Fitting a nanobody to a probable subtilase-type protease inhibitor

The surface this nanobody covers on its target, a probable subtilase-type protease inhibitor, is a largely nonpolar patch with charged residues scattered around it. It is built from strands, a short helix and loops, including the C-terminal tail. All structures and effects on binding described here are inferred by computation, and none has been observed experimentally.

Target sequence: MLRRSAAISAATLLCLAGAAGTAEAGSTSLYAPSAVVLSVGKGTDSGAFTVLRAATLSCMPGPSGTHPAPKAACAELKAGFAGGGFEGLLASPNPDRACPQHFDPVTVTLDGVWEGTRTSWQYTFSNACVMGVTLNGGEAFAF

Starting nanobody: QVQLQESGGGLVQPGGSLRLSCAASGTTISINPMGWYRQAPGKERELVASISFFGILRYAESVEGRFTISRDNVKNTLYLQMNSLKPEDTAMYYCRDWDTDSWGQGTQVTVSS

Structure prediction before any mutation:
């Protein structure tokens, strides 16, 4: 089990907190890593899926990766994670935009480790317009 | 080799408008995911607006409703229409092509009363 300690640490993220002597310098923290590969592609996730775009994203440690906006993407994923998945990303669709009803599925995937747990999550939209409406300007899969 | 050149920045009063242009050469941007970023002095560069691979438009919360990203495939140019400008929008603005990880040189936008 990974755990974080309040250990001192001149290696802390906050440089101005510089060493209140005991500020974590002498202790080792284990953190729960969050590092994933995000992908977007055509098809469904039932085995007939062609990946068209992929990005790496490390949120702890991080934010970093090949994602074009890692800081915003990590914030979105943290806010959208609940119950072992990322259904929070789907929670606020754009009510003002209508989409055609044709079926040309687009699937998004997230695979890796999230808060120390191996995580695999995906969602299939009926077409790219529906993906845009459902994700409603979300950053994580907008690459 | 990809080259991106921004233009259209300048000094404008609060409430005013500017349109930034990012002319591309060495690539055809018609399907490329691209974004506009800005960096104010002493701050980190932040994504302001983008067009994803599937054409999804994305805006930072601070500019939503005021800025509009678009592109002209004939002119191979990305645009950022900036309306209702505020002093907080003062920054150097950059375009970026996400396929090639290419940046332009930047264009300065200054909003002052």
């Amino acid at each position: 089990m990974l755990r974080r300690s309040a250990a001192i640490s001149a290696a802390t993220l906050l440089c101005l907190a510089g060493a209140a002597g005991t500020a974590e310098a002498g202790s080792t923290s284990l953190y729960a890593p969050s590092a994933v590969v995000l992908s977007v592609g055509k098809g469904t996730d039932s085995g007939a899926f062609t990946v068209l775009r992929a990005a790496t994203l490390s949120c702890m440690p991080g934010p970093s990766g090949t994602h074009p906006a890692p800081k915003a993407a990590c914030a979105e994923l943290k806010a959208g994670f609940a119950g072992g998945g990322f259904e929070g990303l789907l929670a606020s669709p754009n009510p003002d935009r209508a989409c055609p009803q044709h079926f040309d599925p687009v699937t998004v995937t997230l695979d890796g480790v999230w808060e120390g747990t191996r995580t695999s999550w995906q969602y299939t939209f009926s077409n790219a317009c529906v993906m845009g409406v459902t994700l409603n300007g979300g950053e994580a899969f907008a690459f | 080799q990809v080259q991106l050149q921004e233009s259209g920045g300048g000094l404008v009063q609060p409430g005013g408008s500017l349109r930034l242009s990012c002319a591309a050469s060495g690539t055809t941007i018609s399907i490329n995911p691209m974004g506009w970023y800005r960096q104010a002095p002493g701050k980190e560069r932040e994504l302001v607006a983008s067009i994803s691979f599937f054409g999804i438009l994305r805006y930072a919360e601070s500019v939503e409703g005021r800025f509009t990203i678009s592109r002209d495939n004939v002119k191979n140019t990305l645009y950022l229409q900036m309306n209702s400008l505020k002093p907080e929008d003062t920054a150097m603005y950059y375009c970026r092509d996400w396929d090639t990880d290419s940046w332009g040189q930047g264009t300065q936008v200054t909003v002052s009363s």

Residues are numbered sequentially along each chain, without an antibody numbering scheme. Mutations are always in the nanobody, and each mutant is made from, and compared with, the best design so far.

What do G55M and I56L do together in CDR2? The mutant ranks lower. The nanobody's G55 has no lasting target contact, while I56 rests on the target's helix at M131 and G132. The mutant cannot be placed reliably, and the loss could come from replacing a flexible glycine, reshaping the helix contact, or both.

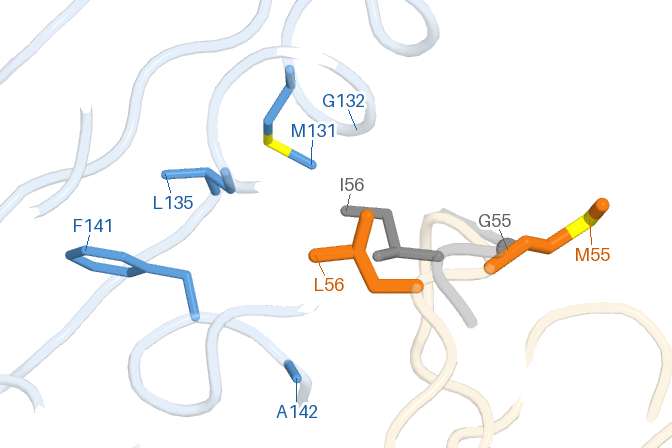
G55M and I56L near target M131 and G132, with old side chains gray, new ones orange and target residues blue, as in all the close-ups. Here and below, any dashes link polar atoms that lie close in one sampled model; the text counts only contacts that most of the models share.

How does F54W with R58K, also in CDR2, compare? The modelled interaction gets much weaker. The nanobody's F54 sits among target V40, K42, L52, V106, A128 and M131. Its R58 forms a salt bridge with target E139 and a hydrogen bond to the backbone of G137. Tryptophan may crowd the hollow, and lysine offers fewer hydrogen bonds, but no dependable pose emerges to test either idea.

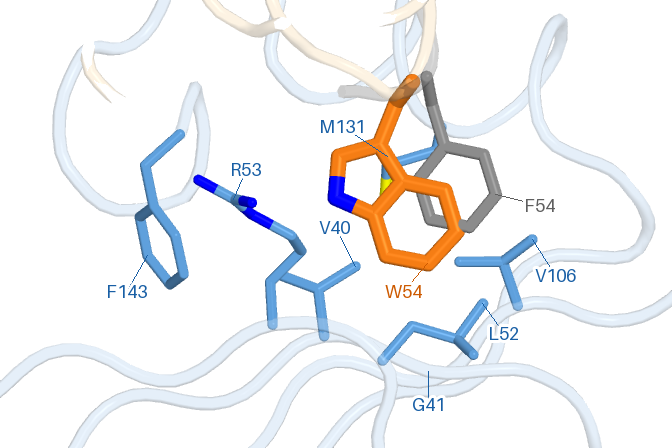
F54W, overlaid on the earlier design's pose, near target V40, L52, V106 and M131.

What follows from P33M in CDR1? It is predicted to diminish binding. The proline lies against target R53, whereas the methionine's position is uncertain. A flexible chain may give up proline's rigidity without filling the neighboring space well.

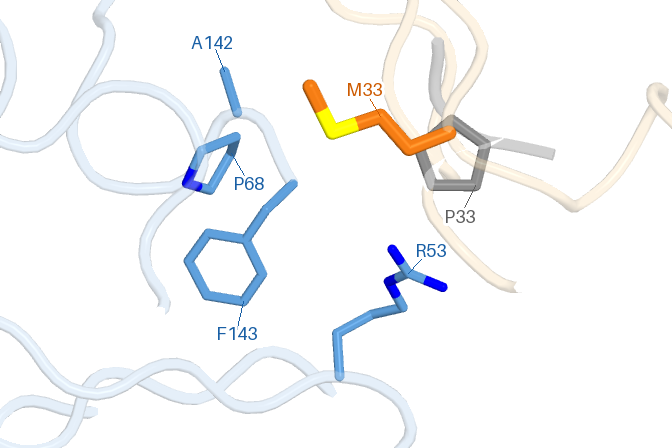
P33M near target R53, P68, A142 and F143.

And if F54M is paired with I56F? This mutant ranks lower. It removes the ring from the hollow around target V40 and V106 and puts one where isoleucine meets the target's helix. Both sites stay hydrophobic, so shape may matter, though the binding geometry is unresolved and neither mutation is tested alone.

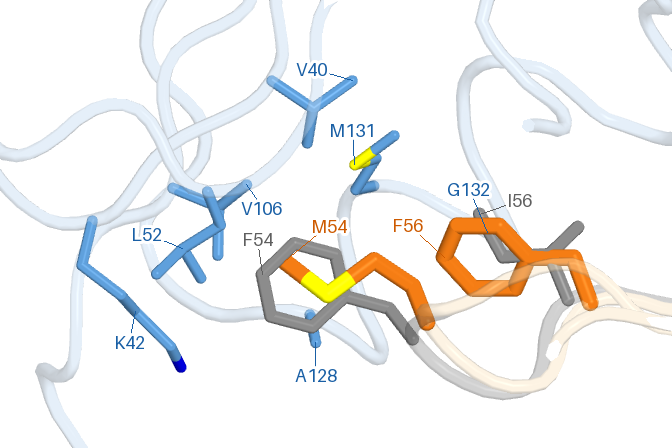
F54M and I56F near target V40, V106, M131 and G132.

What is the effect of W98L in CDR3? It is predicted to diminish binding sharply. The tryptophan packs against target P68 and F143, and with leucine the complex has no trustworthy arrangement. Proline and phenylalanine both pair well with a broad aromatic face, which leucine cannot supply.

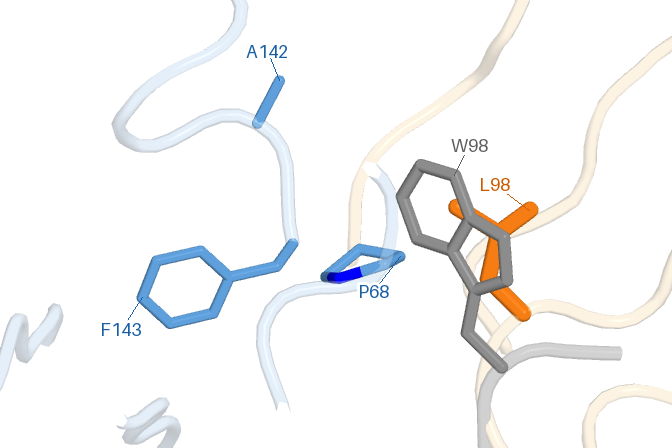
W98L near target P68, A142 and F143.

How does I56W fare? The modelled interaction gets stronger, making this the best design so far. Isoleucine touches target M131 and G132, while tryptophan keeps G132 and trades M131 for target R97 and C129. Glycine leaves an open spot on a helix that a flat ring can cover, which may explain the gain. It comes even though the nanobody's S52 loses target F143 and its F54 loses target K42 and L52.

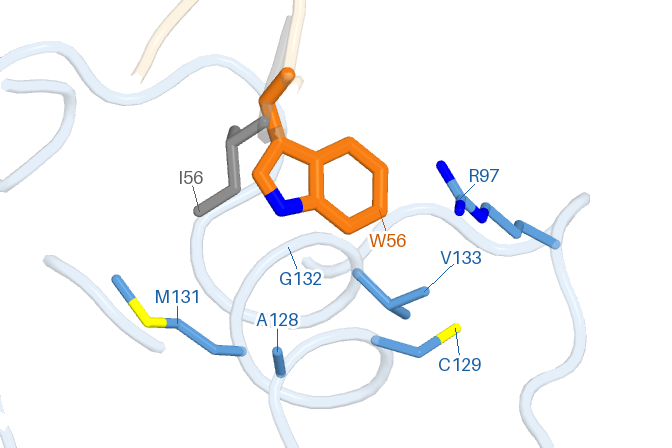
I56W near target R97, C129, M131 and G132.

What happens with W56N and W98L together? The mutant ranks far lower and has no reliable pose. A small polar amide replaces the ring on the target's helix, and leucine replaces the ring against target P68 and F143. W98L was costly alone, so the share due to asparagine is unknown.

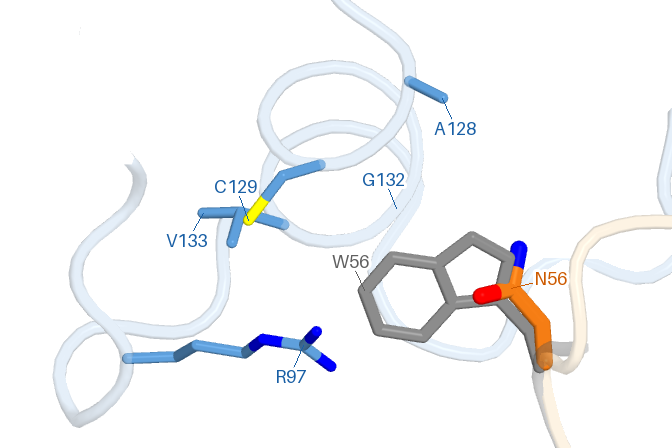
W56N, overlaid on the earlier design's pose, near target R97, C129 and G132.

Where does S52N with F54Y in CDR2 stand? The modelled interaction becomes far weaker. The nanobody's S52 fits against target A142, and its F54 against target V40, V106, A128 and M131. The new contacts are uncertain, but asparagine may be too large, or tyrosine's hydroxyl may lack a partner in that nonpolar hollow.

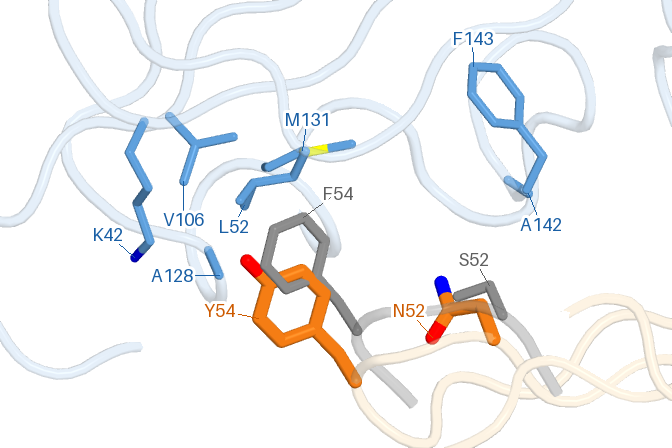
S52N and F54Y, overlaid on the earlier design's pose, near target V106, A128, M131 and A142.

What about P33F in CDR1 with Y59M in CDR2? The pair is predicted to boost binding, and both mutations are carried forward. Proline by now only grazes target R53, whereas phenylalanine settles against target P68, A142 and F143. The nanobody's W98 gains contact with target A55 and a hydrogen bond to the backbone of T66, although its F53 loses a backbone hydrogen bond to target F143. Position 59 has no steady contact before or after. The contacts therefore point to the new ring, but its effect is not isolated.

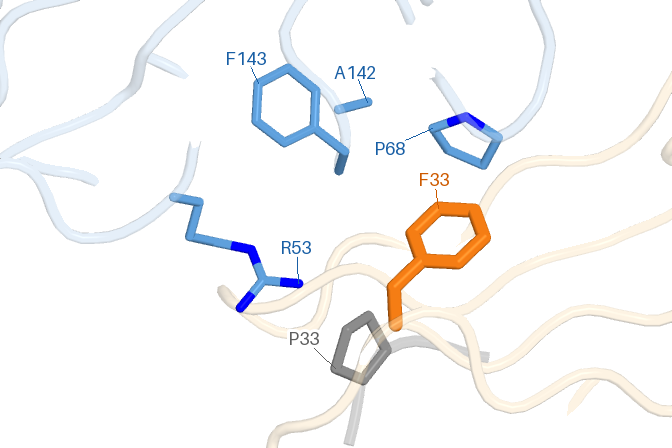
P33F near target R53, P68, A142 and F143.

How does F33P combined with S52N turn out? It ranks much lower, with no convincing placement. Proline removes the ring lying against target P68, A142 and F143, and asparagine enlarges a serine that just brushes the last two. Either could be responsible, and this is the second large drop involving S52N.

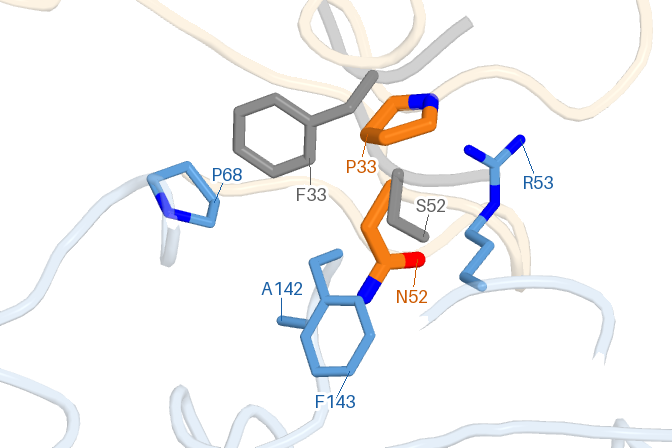
F33P and S52N near target R53, P68, A142 and F143.

What does D99E do in CDR3? The modelled interaction gets weaker. Aspartate and glutamate both form a salt bridge with target R53, so the contacts do not explain the difference. The longer chain may pay more to be held still.

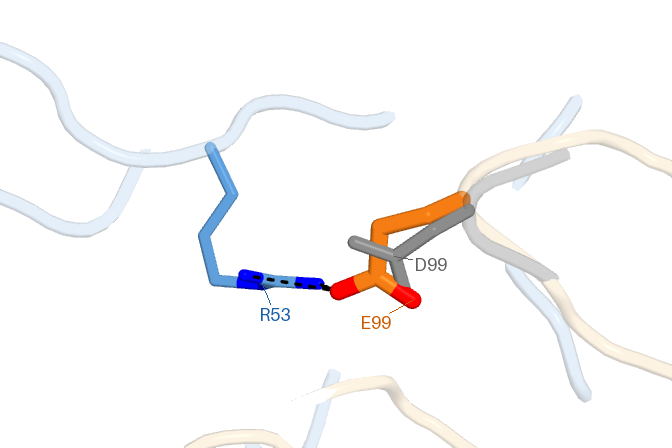
D99E beside target R53.

How do W56M and W98Y perform as a pair? They are predicted to diminish binding greatly. In the best design so far, W56 lies on target M131 and G132, while W98 touches target R53, A55, P68 and F143 and hydrogen-bonds to the backbone of T66. The mutant's pose is undetermined, but both replacements are smaller and probably cover less of the target.

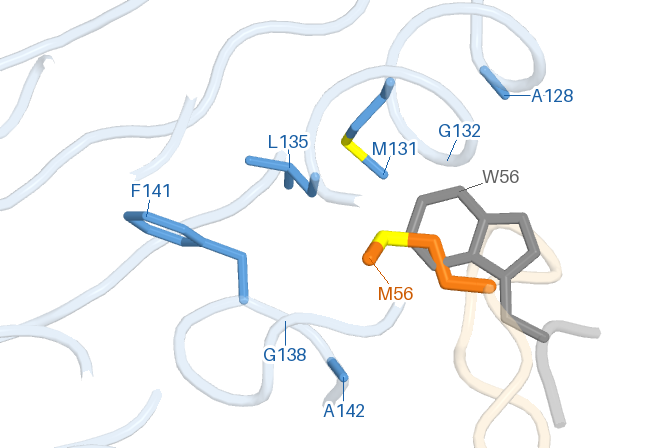
W56M near target A128, M131, G132 and A142.

Does the picture change with W56L and W98Y? This mutant also ranks far below the best design so far. A branched chain in place of the ring on the target's helix again yields no dependable complex. Tyrosine can donate a hydrogen bond, but from a different position than tryptophan, so it may miss target T66.

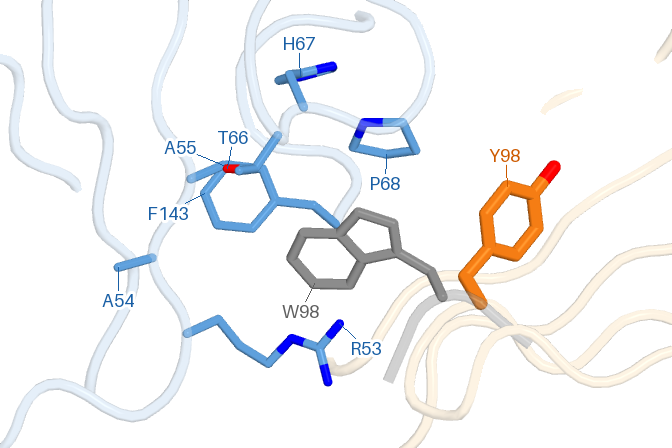
W98Y near target R53, A55, T66, P68 and F143.

And W56L with W98F? The modelled interaction is again much weaker, and its geometry unclear. Phenylalanine keeps an aromatic face for target P68 and F143 but has no donor for the T66 backbone. Since the helix contact changes too, the cost cannot be divided between the mutations.

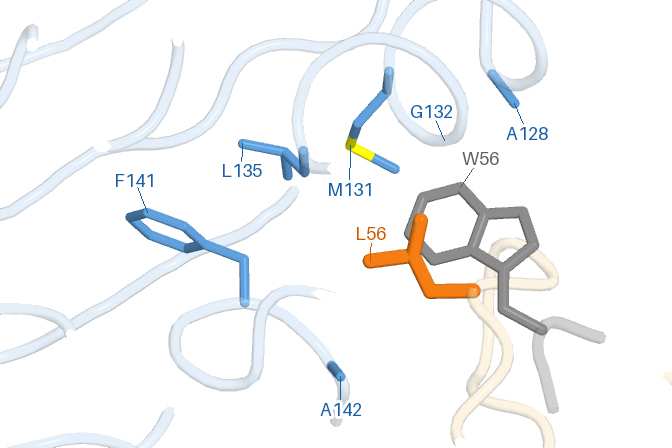
W56L near target A128, M131, G132 and A142.

What comes of R58F with D99T? The mutant ranks far lower. The nanobody's R58 pairs with target E139 and its D99 with target R53, and neutral replacements can form neither salt bridge. Without a reliable pose, lost charge cannot be separated from a poor fit of the new ring.

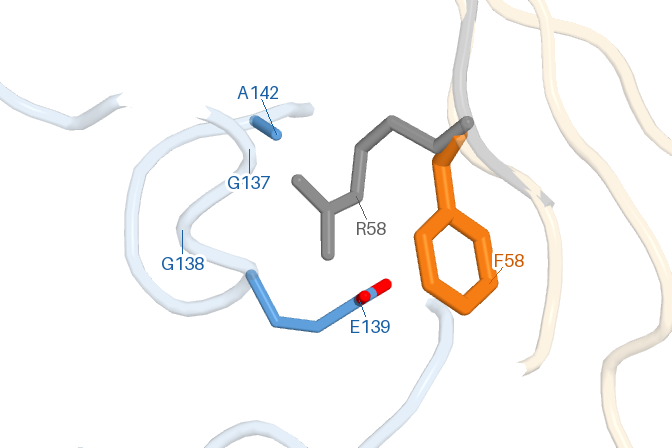
R58F, overlaid on the earlier design's pose, near target G137, G138 and E139.

How does F33I with W56L compare? A steep fall in binding is predicted. Branched aliphatic chains replace the ring against target P68, A142 and F143 and the ring on target M131 and G132. The new contacts are unresolved, but the result suggests that hydrophobicity alone is not enough in at least one of these places.

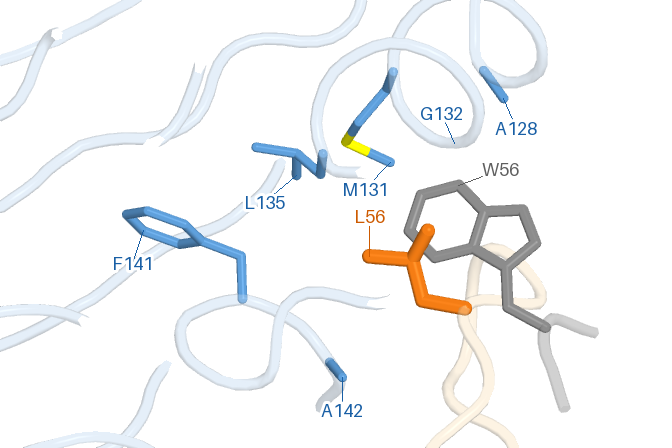
W56L near target M131, G132, L135 and A142.

What is the result of I31D in CDR1 with R58I in CDR2? The mutant ranks higher and becomes the best design so far. The nanobody's I31 has no steady contact, while aspartate lightly touches target R53, whose charge it complements. I58 gives up the salt bridge to target E139 and packs against that residue and G137, and the nanobody's F53 regains its backbone hydrogen bond to target F143. The bridge to E139 thus appears dispensable in this combination, although neither mutation can be credited alone.

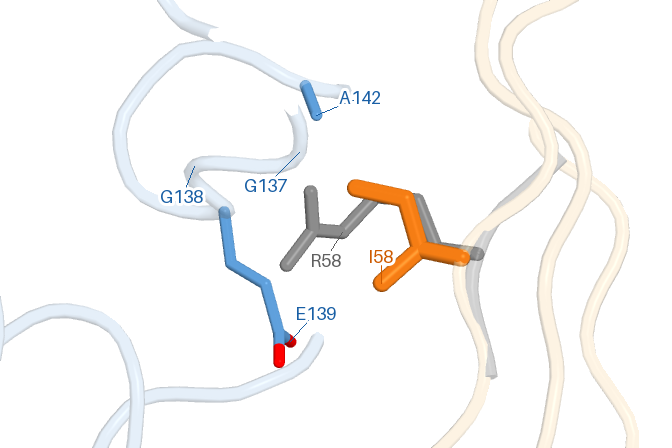
R58I near target G137, G138, E139 and A142.

What does N32T do in CDR1? The ranking is essentially unchanged, and the mutation is not kept. Neither side chain holds a steady contact with the target. The nanobody's F53 loses target L52 and its W56 loses target A142, apparently at little cost.

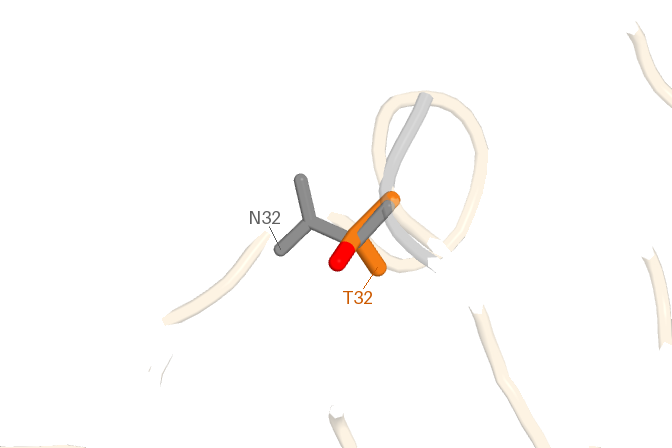
N32T, with no target residue close enough to be drawn.

The best design overall carries I31D, P33F, I56W, R58I and Y59M. It ranks far above the starting nanobody, and its interface is predicted with confidence.

Final nanobody: QVQLQESGGGLVQPGGSLRLSCAASGTTISDNFMGWYRQAPGKERELVASISFFGWLIMAESVEGRFTISRDNVKNTLYLQMNSLKPEDTAMYYCRDWDTDSWGQGTQVTVSS

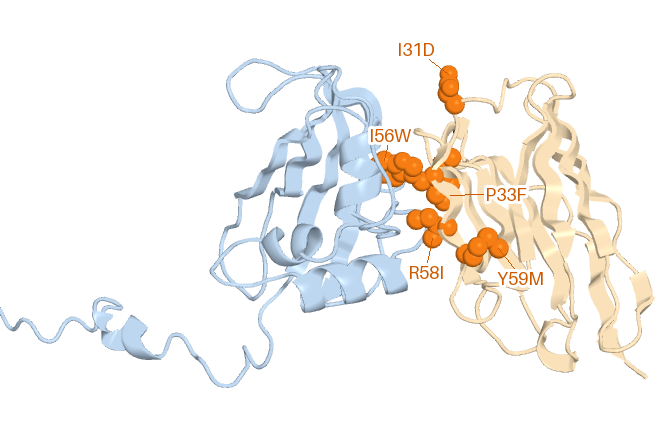
The whole final complex, with the target pale blue, the nanobody pale orange and side chains that differ from the start as orange spheres.

For this target, the predictions favor aromatic side chains on the nonpolar surface. The clearest cases are tryptophan at nanobody position 98, against target P68 and F143 and bonded to the T66 backbone, and tryptophan at 56, over the helix at G132. The best model also has F33 beside target P68, A142 and F143, F54 among target V40, V106 and A128, and a small serine at 52, though support for these comes from paired mutations. Around them, aspartate is preferred to glutamate at 99 for target R53, and isoleucine can serve at 58 beside target E139. The nanobody's Y37, L47 and F53 also contact the target, but their alternatives are untested. The predictions argue against leucine at 98, methionine at 33 and, less directly, smaller side chains at 56, asparagine at 52 or replacement of the phenylalanine at 54.